Side-chain replacements in an antibody Fv modelled against a DUF3768 protein

The target is a DUF3768 domain-containing protein from Rhodobacterales.

Target sequence: MTDTLVLTAEEEAVRQRNILIGQQNDRFRATWGADFSIPGRIVMTRSLAELPPSAQVQIIQSVQTFDNFTEDNDPYLDRVFGAFEIESEGQTVELFWKIDLYDRDYHYGSETPDDPKQTRRVLTIMRRSEY

Starting Fv, with heavy chain (HC) and light chain (LC) each numbered sequentially: VH: EVQLVQSGAEVKKPGDSLKISCKGSGYTFTRYWIGWVRQKPGKGLEWMGIIDARSSYIRYSPSSLGQVSISVDKSISTAYLQWSSLKASDTAMYYCARVISSVEKDYDEDDFDYWGQGTLVTVSS VL: QSVLTQPPSVSAAPGQKVTISCSGSNSNFLFSLISWYQQLPETAPKLLIYENNKRASGIPDRFSGSKSGTSATLGITGLQTGDEADYYCGTDPFSPLPNVFGTGTKVTVL

Co-folded model of the target and the binder:
Amino acid sequence: MTDTLVLTAEEEAVRQRNILIGQQNDRFRATWGADFSIPGRIVMTRSLAELPPSAQVQIIQSVQTFDNFTEDNDPYLDRVFGAFEIESEGQTVELFWKIDLYDRDYHYGSETPDDPKQTRRVLTIMRRSEY
Amino acid sequence: EVQLVQSGAEVKKPGDSLKISCKGSGYTFTRYWIGWVRQKPGKGLEWMGIIDARSSYIRYSPSSLGQVSISVDKSISTAYLQWSSLKASDTAMYYCARVISSVEKDYDEDDFDYWGQGTLVTVSS
Amino acid sequence: QSVLTQPPSVSAAPGQKVTISCSGSNSNFLFSLISWYQQLPETAPKLLIYENNKRASGIPDRFSGSKSGTSATLGITGLQTGDEADYYCGTDPFSPLPNVFGTGTKVTVL
């Protein structure tokens, strides 16, 4: 049976909070952490640092511009994950990025993940095999 | 010492409201998420959603979104699963389970490592 | 909802070995760490294996897990009558992808 999805006010507030977090995540990736109103850190694994400079530029550009969100890979609308590929030296390099939402001290999960003043993002980029 | 204790079995009719509970003890409740898992009679386990006990941030499964509400009251270390209008198809065993946050995960910490005893909900006309 | 495929049942005599497969048809499986759960009749599930191959606290070493690209496997050696149960694989709850459970496998001890 296909019920029409009708959300209560509380459920709609949950959905809107998730969307807001996703917008902040998009902004953090797009600015590569240069927008200090959405503070955080960016981590690339050692294996990525060993790639040629042209591959590293491709990785950064791919993460900054990533918009291939689907119900399958972003079911919660919070835009915390993306899988992508680049080409380097004739080989396909399979990668993903993820964002984790910490408190101000990077110790625990944020108590208010939709408030950038109280939240610190860690964007991690790695090979699929390193997960 | 870590325990998740769920509220008792329920017998309801279609259209009734219901709120079942899951109380955590023996650990710092706000450092973990709570997940809800449904098991219909004779069927397998089905994930319904998880909630961050610290922030009340919720991830609903697609089949649960708009069908049930998940919430927490961190002042009493309790998570809830709530229906505004039960259907016969909601007849199932409902489990809560403790879920380790991705930011607080430790190599020695398990996924879904502690489960409640289950709450049987029966909805019949 | 996505599912992980498991055989419906397996059986063996006491002392024998059984293996239970778990496979996903999409990229979600590749990015996910796999756990295994035992559900004895009329009881809550119990974690056996997490992060593909790590045994949960108190689980004997006759239970083992592995994962390679397209599938994960639970192995049970020295099968005992107390092992008769349903077994589920599942993804890491904090995978960036939706949490899913496998279809379940009934282990029968002959």

All structures and binding outcomes described here are predictions, with no experimental measurement behind them.

Candidate 1 introduces HC D52S, S55A and V103L into the starting Fv, which is the initial template. HC D52 grazes target S110, and HC V103 rests against target D100 and Y102. HC S55 lies against target E111 and P113 and hydrogen-bonds through its backbone to target R17. The predicted effect on affinity is strongly detrimental. No reliable complex emerges, and the three replacements cannot be judged separately.

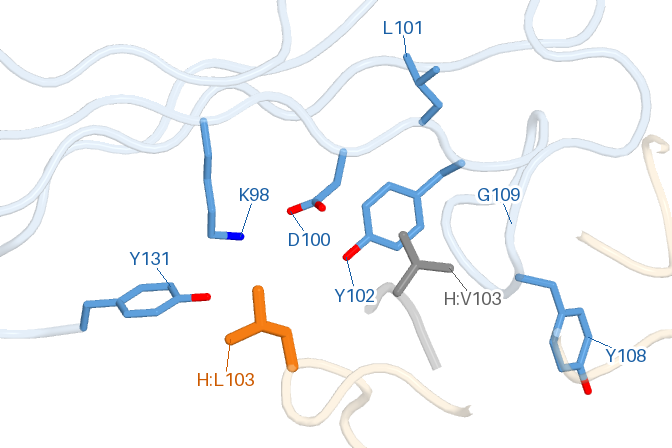
HC V103L overlaid on the template's pose near target D100 and Y102, with the old side chain gray, the new one orange and target residues blue. In every panel, a dashed line is a polar contact in that particular model; the description keeps to bonds found in a majority of the models.

Candidate 2 combines HC V103G, at the valine touching target D100 and Y102, with LC L30V, at a leucine lying against target R128. The variant is expected to fall far short of the template in binding the target. Its placement is uncertain. Both replacements trim nonpolar side chains, so lost packing is a plausible cause at either site.

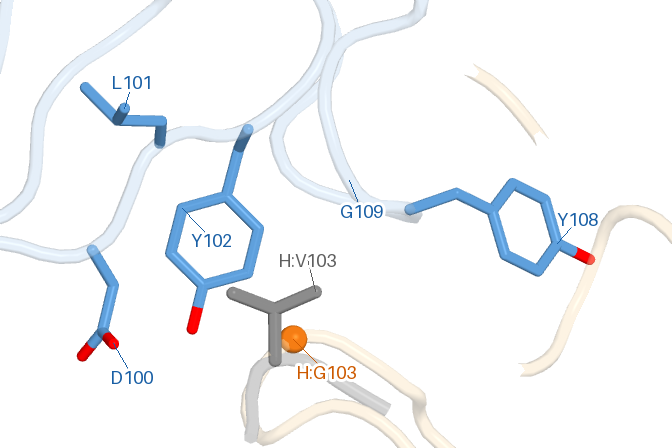
HC V103G with target D100, Y102 and Y108.

Candidate 3 pairs HC S55A with LC L30H. The original serine contacts target R17, E111 and P113, and the leucine contacts target R128. Per the model, the pair probably impairs recognition severely. Again no dependable pose is found. Alanine removes a hydroxyl and histidine puts a polar ring beside an arginine, but neither change is tested alone.

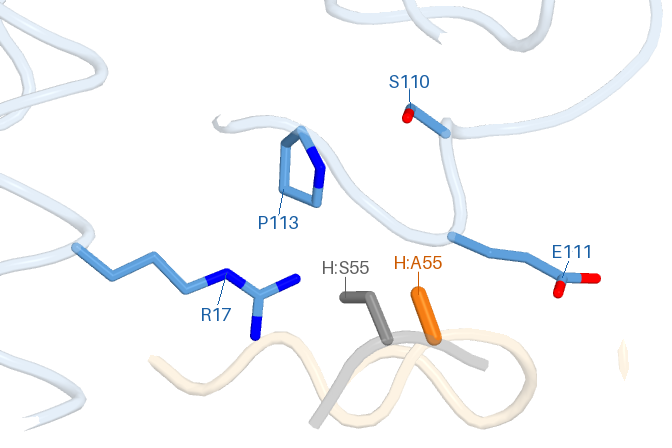
HC S55A with target R17, E111 and P113.

Candidate 4 carries HC Y57R and S102P. HC Y57, in CDR-H2, lies against target N18 and I21 and hydrogen-bonds to target D78, while HC S102, in CDR-H3, hydrogen-bonds to target D100. In this mutant, predicted binding is enhanced, and it becomes the template. HC R57 forms a salt bridge with target D78, and HC P102 only skims target D100 and Y102. The HC G66 backbone gains a hydrogen bond to target E11, whereas HC W47 and E104 lose contact with target Y76 and Y108, respectively. Charge pairing may outweigh these losses, although proline could also help by stiffening its loop.

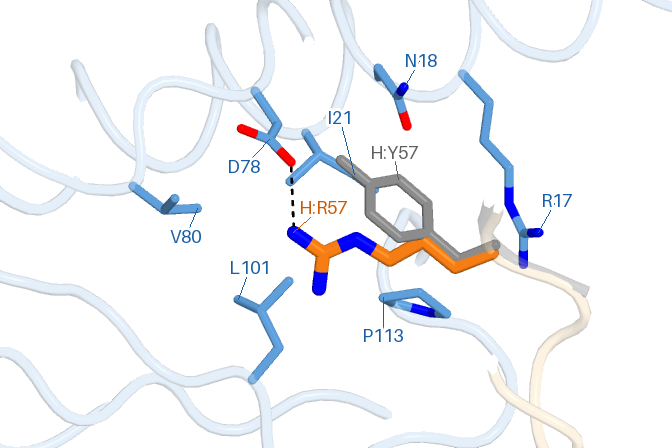
HC Y57R with target N18, I21 and D78.

Candidate 5 contains only HC V103S, at a valine that now sits against target Y102 and Y108. With this replacement, the Fv likely ranks below the template as a binder. The serine keeps the contact with target Y102 but loses that with Y108. A small polar side chain presumably covers these aromatic rings less well than valine does.

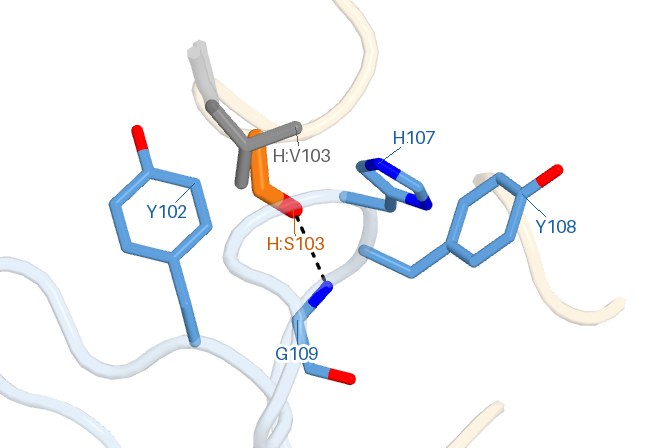
HC V103S with target Y102 and Y108.

Candidate 6 makes the single replacement HC S55Q, where serine adjoins target E111 and P113 and bonds through its backbone to target R17. When it is introduced, modelled binding declines sharply. The Fv has no well-defined position on the target. Glutamine offers the same backbone groups, so the likelier difficulty is that its longer side chain crowds this close approach.

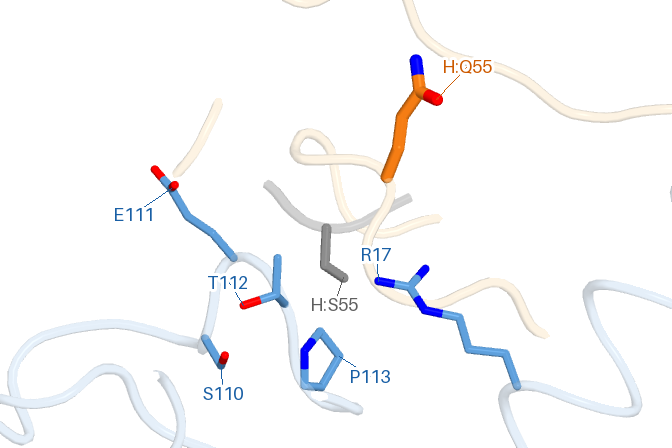
HC S55Q overlaid on the template's pose near target R17, E111 and P113.

Candidate 7 brings together HC R54H, R59K and E104V. HC R54 runs along target Y108 to E111, bonding to the G109 backbone and pairing with the E111 carboxylate. HC R59 touches target Y76 and forms a salt bridge with target D78, while HC E104 has no persistent contact. The computed effect on affinity is strongly detrimental. HC H54 retains target Y108 and hydrogen-bonds to E111, HC K59 retains only target Y76, and HC V104 brushes target Y102 and H107. The Fv shifts, gaining a bond from the HC Y60 backbone to target Y76, but HC S55 releases target R17 and P113 and HC I58 leaves target V14. Losing two salt bridges at once may unseat CDR-H2.

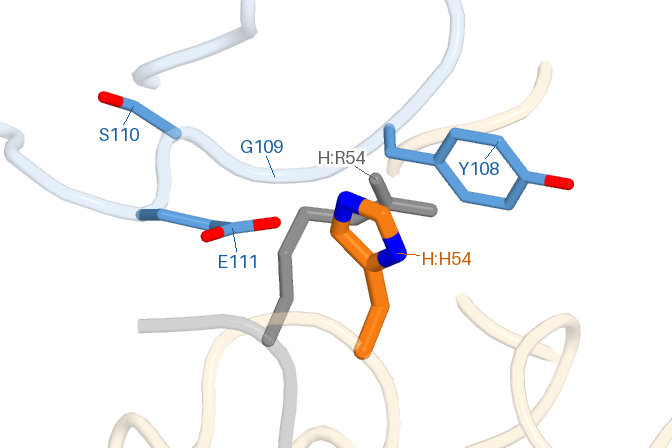
HC R54H with target Y108, G109, S110 and E111.

Candidate 8 introduces LC N99L in CDR-L3, where asparagine makes only marginal contact with target Y76. The variant is expected to surpass the template in binding, and it is carried forward. LC L99 hydrogen-bonds to target Y76 through its backbone. Because the leucine side chain cannot form such a bond, it probably acts indirectly, by settling the loop in a suitable position.

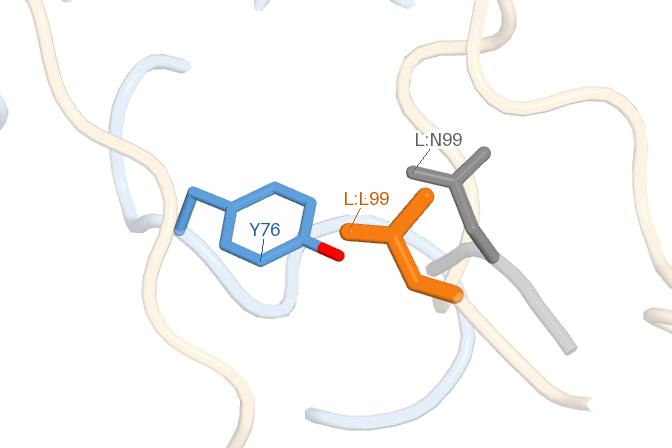
LC N99L with target Y76.

Candidate 9 combines HC R54L, HC V99I and LC F31Y. In the current template, HC R54 touches target Y108, G109 and E111 and bonds to the G109 backbone. HC V99 makes no lasting target contact, and LC F31 rests on target A83, F96 and R128. Per the model, the set probably enhances recognition, and this Fv is the new template. HC L54 lies against target G109 and E111 without the hydrogen bond, and HC R31 gains contact with target Y108. HC I99 stays off the target, and LC Y31 keeps the same three partners. These contacts do not clearly explain the gain, and no single replacement can be credited.

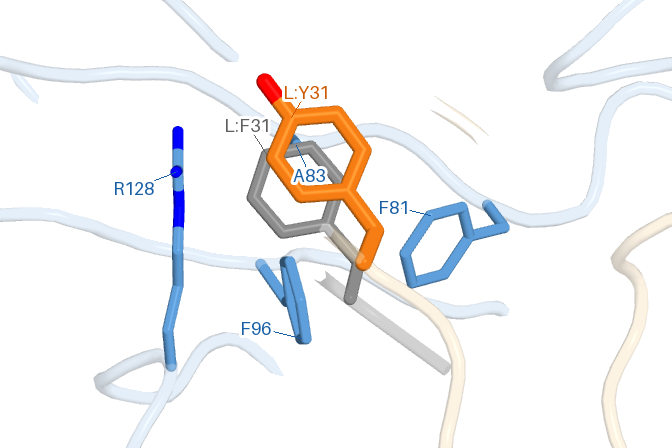
LC F31Y with target A83, F96 and R128.

Candidate 10 pairs HC S55N with LC L99F. The serine contacts target R17, E111 and P113, and the leucine supplies the backbone bond to target Y76. Predicted binding of this mutant is greatly diminished. HC N55 preserves the serine's contacts and adds a hydrogen bond to the target S110 backbone, but LC F99 loses its bond and hardly reaches target Y76. The salt bridge from HC K74 to target E111 and the contact of LC L33 with target Y131 also disappear. Either larger side chain may disturb its surroundings by more than one added hydrogen bond can offset.

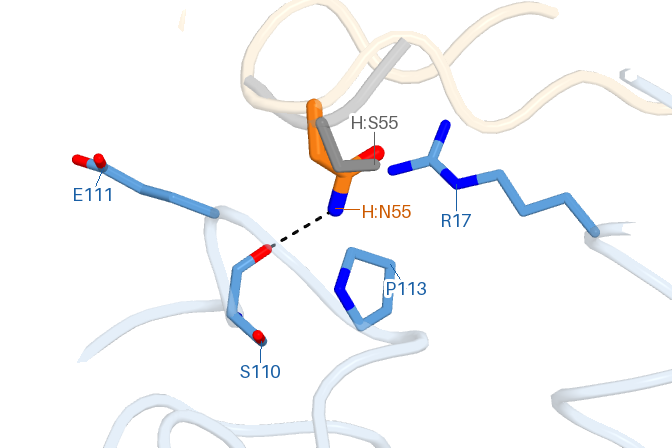
HC S55N with target R17, S110, E111 and P113.

Candidate 11 carries LC Y31P, L33D and S95G. LC Y31 covers target A83, F96 and R128, while LC L33 lies against target Y131 and LC S95 grazes it. The variant likely ranks far below the template as a binder. The model cannot place it with confidence. Removing an aromatic ring, putting a charge at a nonpolar contact and altering loop flexibility could each contribute.

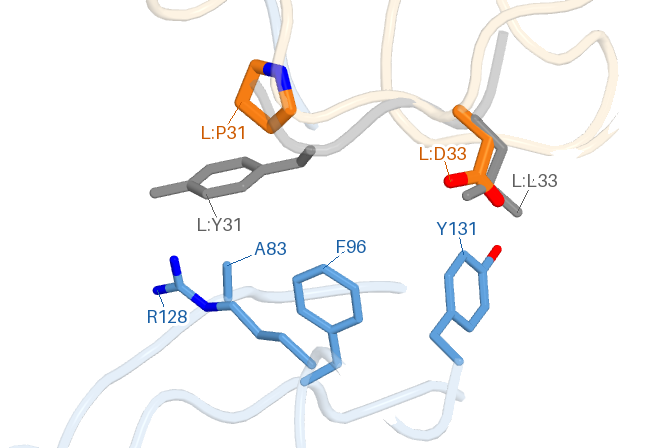
LC Y31P and L33D overlaid on the template's pose near target A83, F96, R128 and Y131.

Candidate 12 applies HC S55Q to the current template, in which the serine still meets target R17, E111 and P113. With glutamine introduced, computed binding declines steeply. As in candidate 6, no reliable pose results. The same response in two backgrounds suggests a local constraint that the intervening replacements do not relieve.

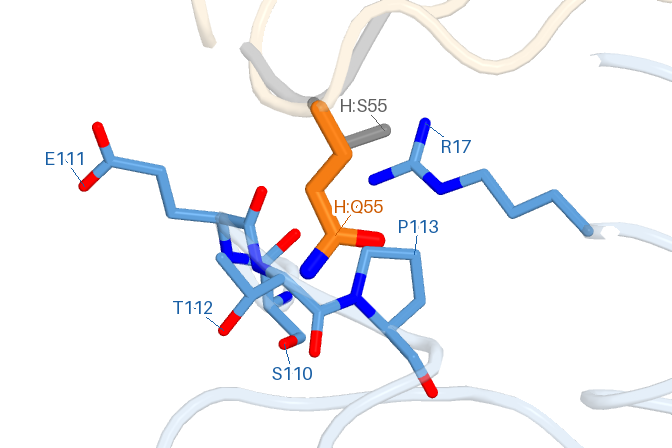
HC S55Q overlaid on the template's pose beside target R17, S110, E111 and P113.

Candidate 13 combines the reversion HC L54R with HC V103P. The leucine touches target G109 and E111, and the valine touches target Y102 and G109. The expected effect on affinity is detrimental. HC R54 spans target Y108 to E111 and forms a salt bridge with E111, and HC R31 gains a hydrogen bond to target Y108. HC P103, however, keeps no stable contact. Loss of the valine packing may outweigh the polar gains, though the arginine could carry a cost of its own.

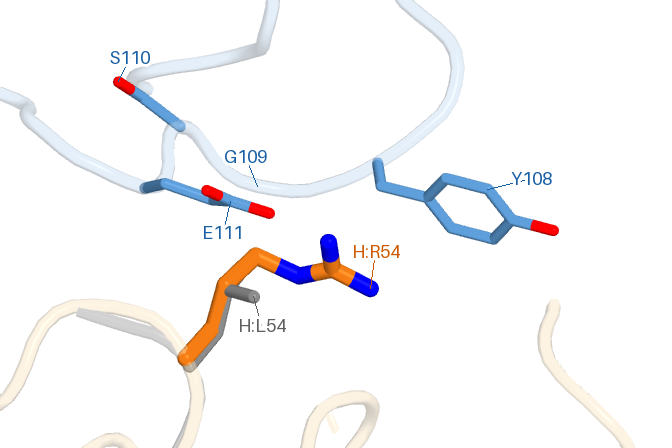
HC L54R with target Y108, G109, S110 and E111.

Candidate 14 introduces HC V103Y and LC S27K. The valine rests against target Y102 and G109, and the serine lightly touches target D72. The variant is expected to fall short of the template in binding. HC Y103 keeps both partners, adds target D100 and L101, and hydrogen-bonds to the L101 backbone. LC K27 finds no steady partner, while HC L54 loses target G109 and LC P98 loses target D72. The bulky ring may gain its contacts at the expense of others, but the lysine may also be responsible.

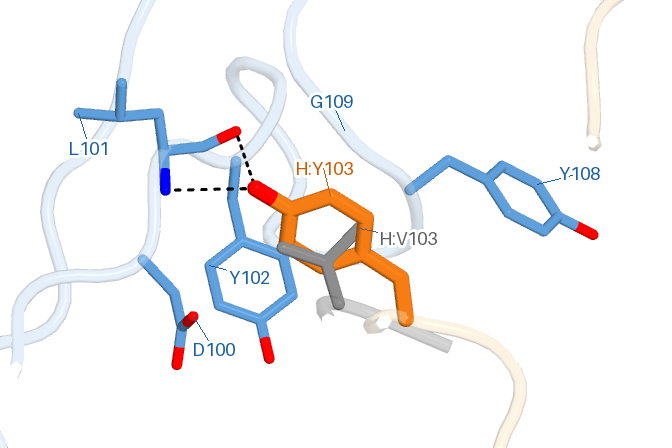
HC V103Y with target D100, L101, Y102 and G109.

Candidate 15 pairs HC S55R, at the serine beside target R17, E111 and P113, with LC P96S, at a proline lying on target F81. Per the model, the pair probably impairs recognition severely. No trustworthy complex is obtained. Arginine could crowd the site and repel target R17, while serine gives up the proline's ring packing and rigidity.

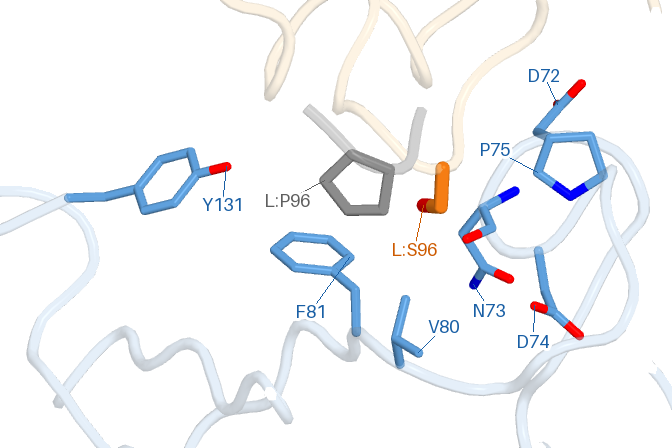
LC P96S overlaid on the template's pose near target P75 and F81.

Candidate 16 contains only LC N28E, at an asparagine just within reach of target D72. In this mutant, predicted binding is greatly diminished. The Fv adopts a different pose, with LC E28 grazing target V57 instead. Repulsion between the new carboxylate and target D72 is a plausible cause, which would show how a marginal contact can still restrict charge.

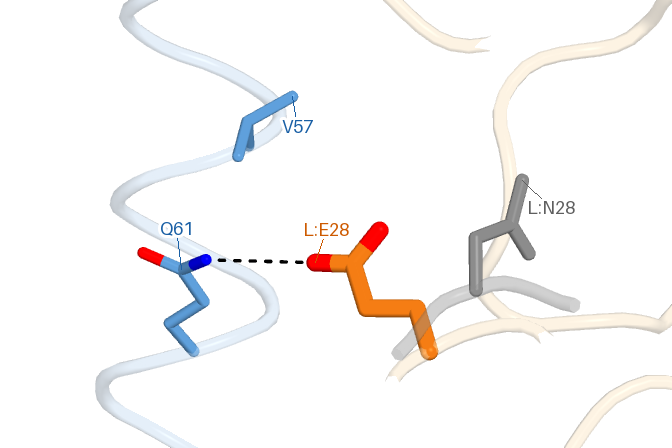
LC N28E with target V57 and Q61, the template being overlaid on the variant's pose.

The best design overall is candidate 9, which has a confidently modelled interface and is predicted to bind far better than the starting Fv. It carries HC R54L, Y57R, V99I and S102P, together with LC F31Y and N99L.

Final Fv sequence: VH: EVQLVQSGAEVKKPGDSLKISCKGSGYTFTRYWIGWVRQKPGKGLEWMGIIDALSSRIRYSPSSLGQVSISVDKSISTAYLQWSSLKASDTAMYYCARIISPVEKDYDEDDFDYWGQGTLVTVSS VL: QSVLTQPPSVSAAPGQKVTISCSGSNSNFLYSLISWYQQLPETAPKLLIYENNKRASGIPDRFSGSKSGTSATLGITGLQTGDEADYYCGTDPFSPLPLVFGTGTKVTVL

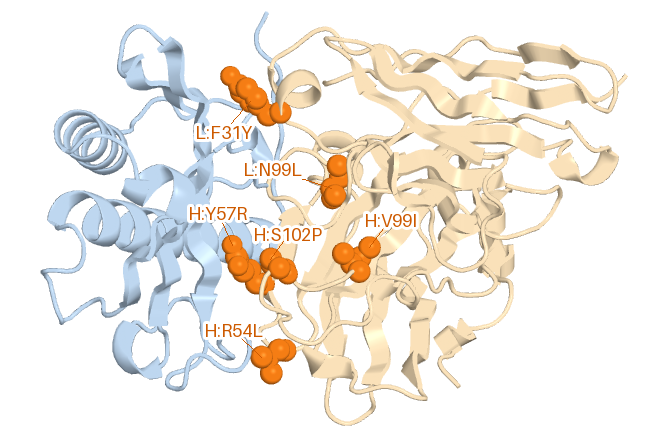
The whole final complex, with the target pale blue, the Fv pale orange and side chains that differ from the start as orange spheres.

Against this target, the predictions favor positive charge facing its acidic residues, with arginines at HC 57 and 59 pairing with target D78 and HC K74 reaching target E111. They favor serine at HC 55, close to target R17 and P113, and the compact, nonpolar valine at HC 103, against target Y102. HC 54 accommodates leucine and need not form a salt bridge. HC I58, Y60, L65 and G66 complete the contact with the target's N-terminal segment, including L5, L7, E11 and V14.

On the LC, the preferred designs keep an aromatic ring at position 31 over target A83, F96 and R128, and leucine at 33 against target Y131. LC P96, L97 and P98 meet the surface around target N73, P75 and F81, and leucine at LC 99 supports a backbone bond to target Y76. Single replacements argue against glutamine at HC 55, serine at HC 103 and glutamate at LC 28. Combined replacements suggest, less firmly, avoiding any other change at HC 55 or 103, shortening HC R59, or stripping the LC of its nonpolar contacts. An added hydrogen bond or salt bridge is not favored in these predictions when it comes with losses across the established interface.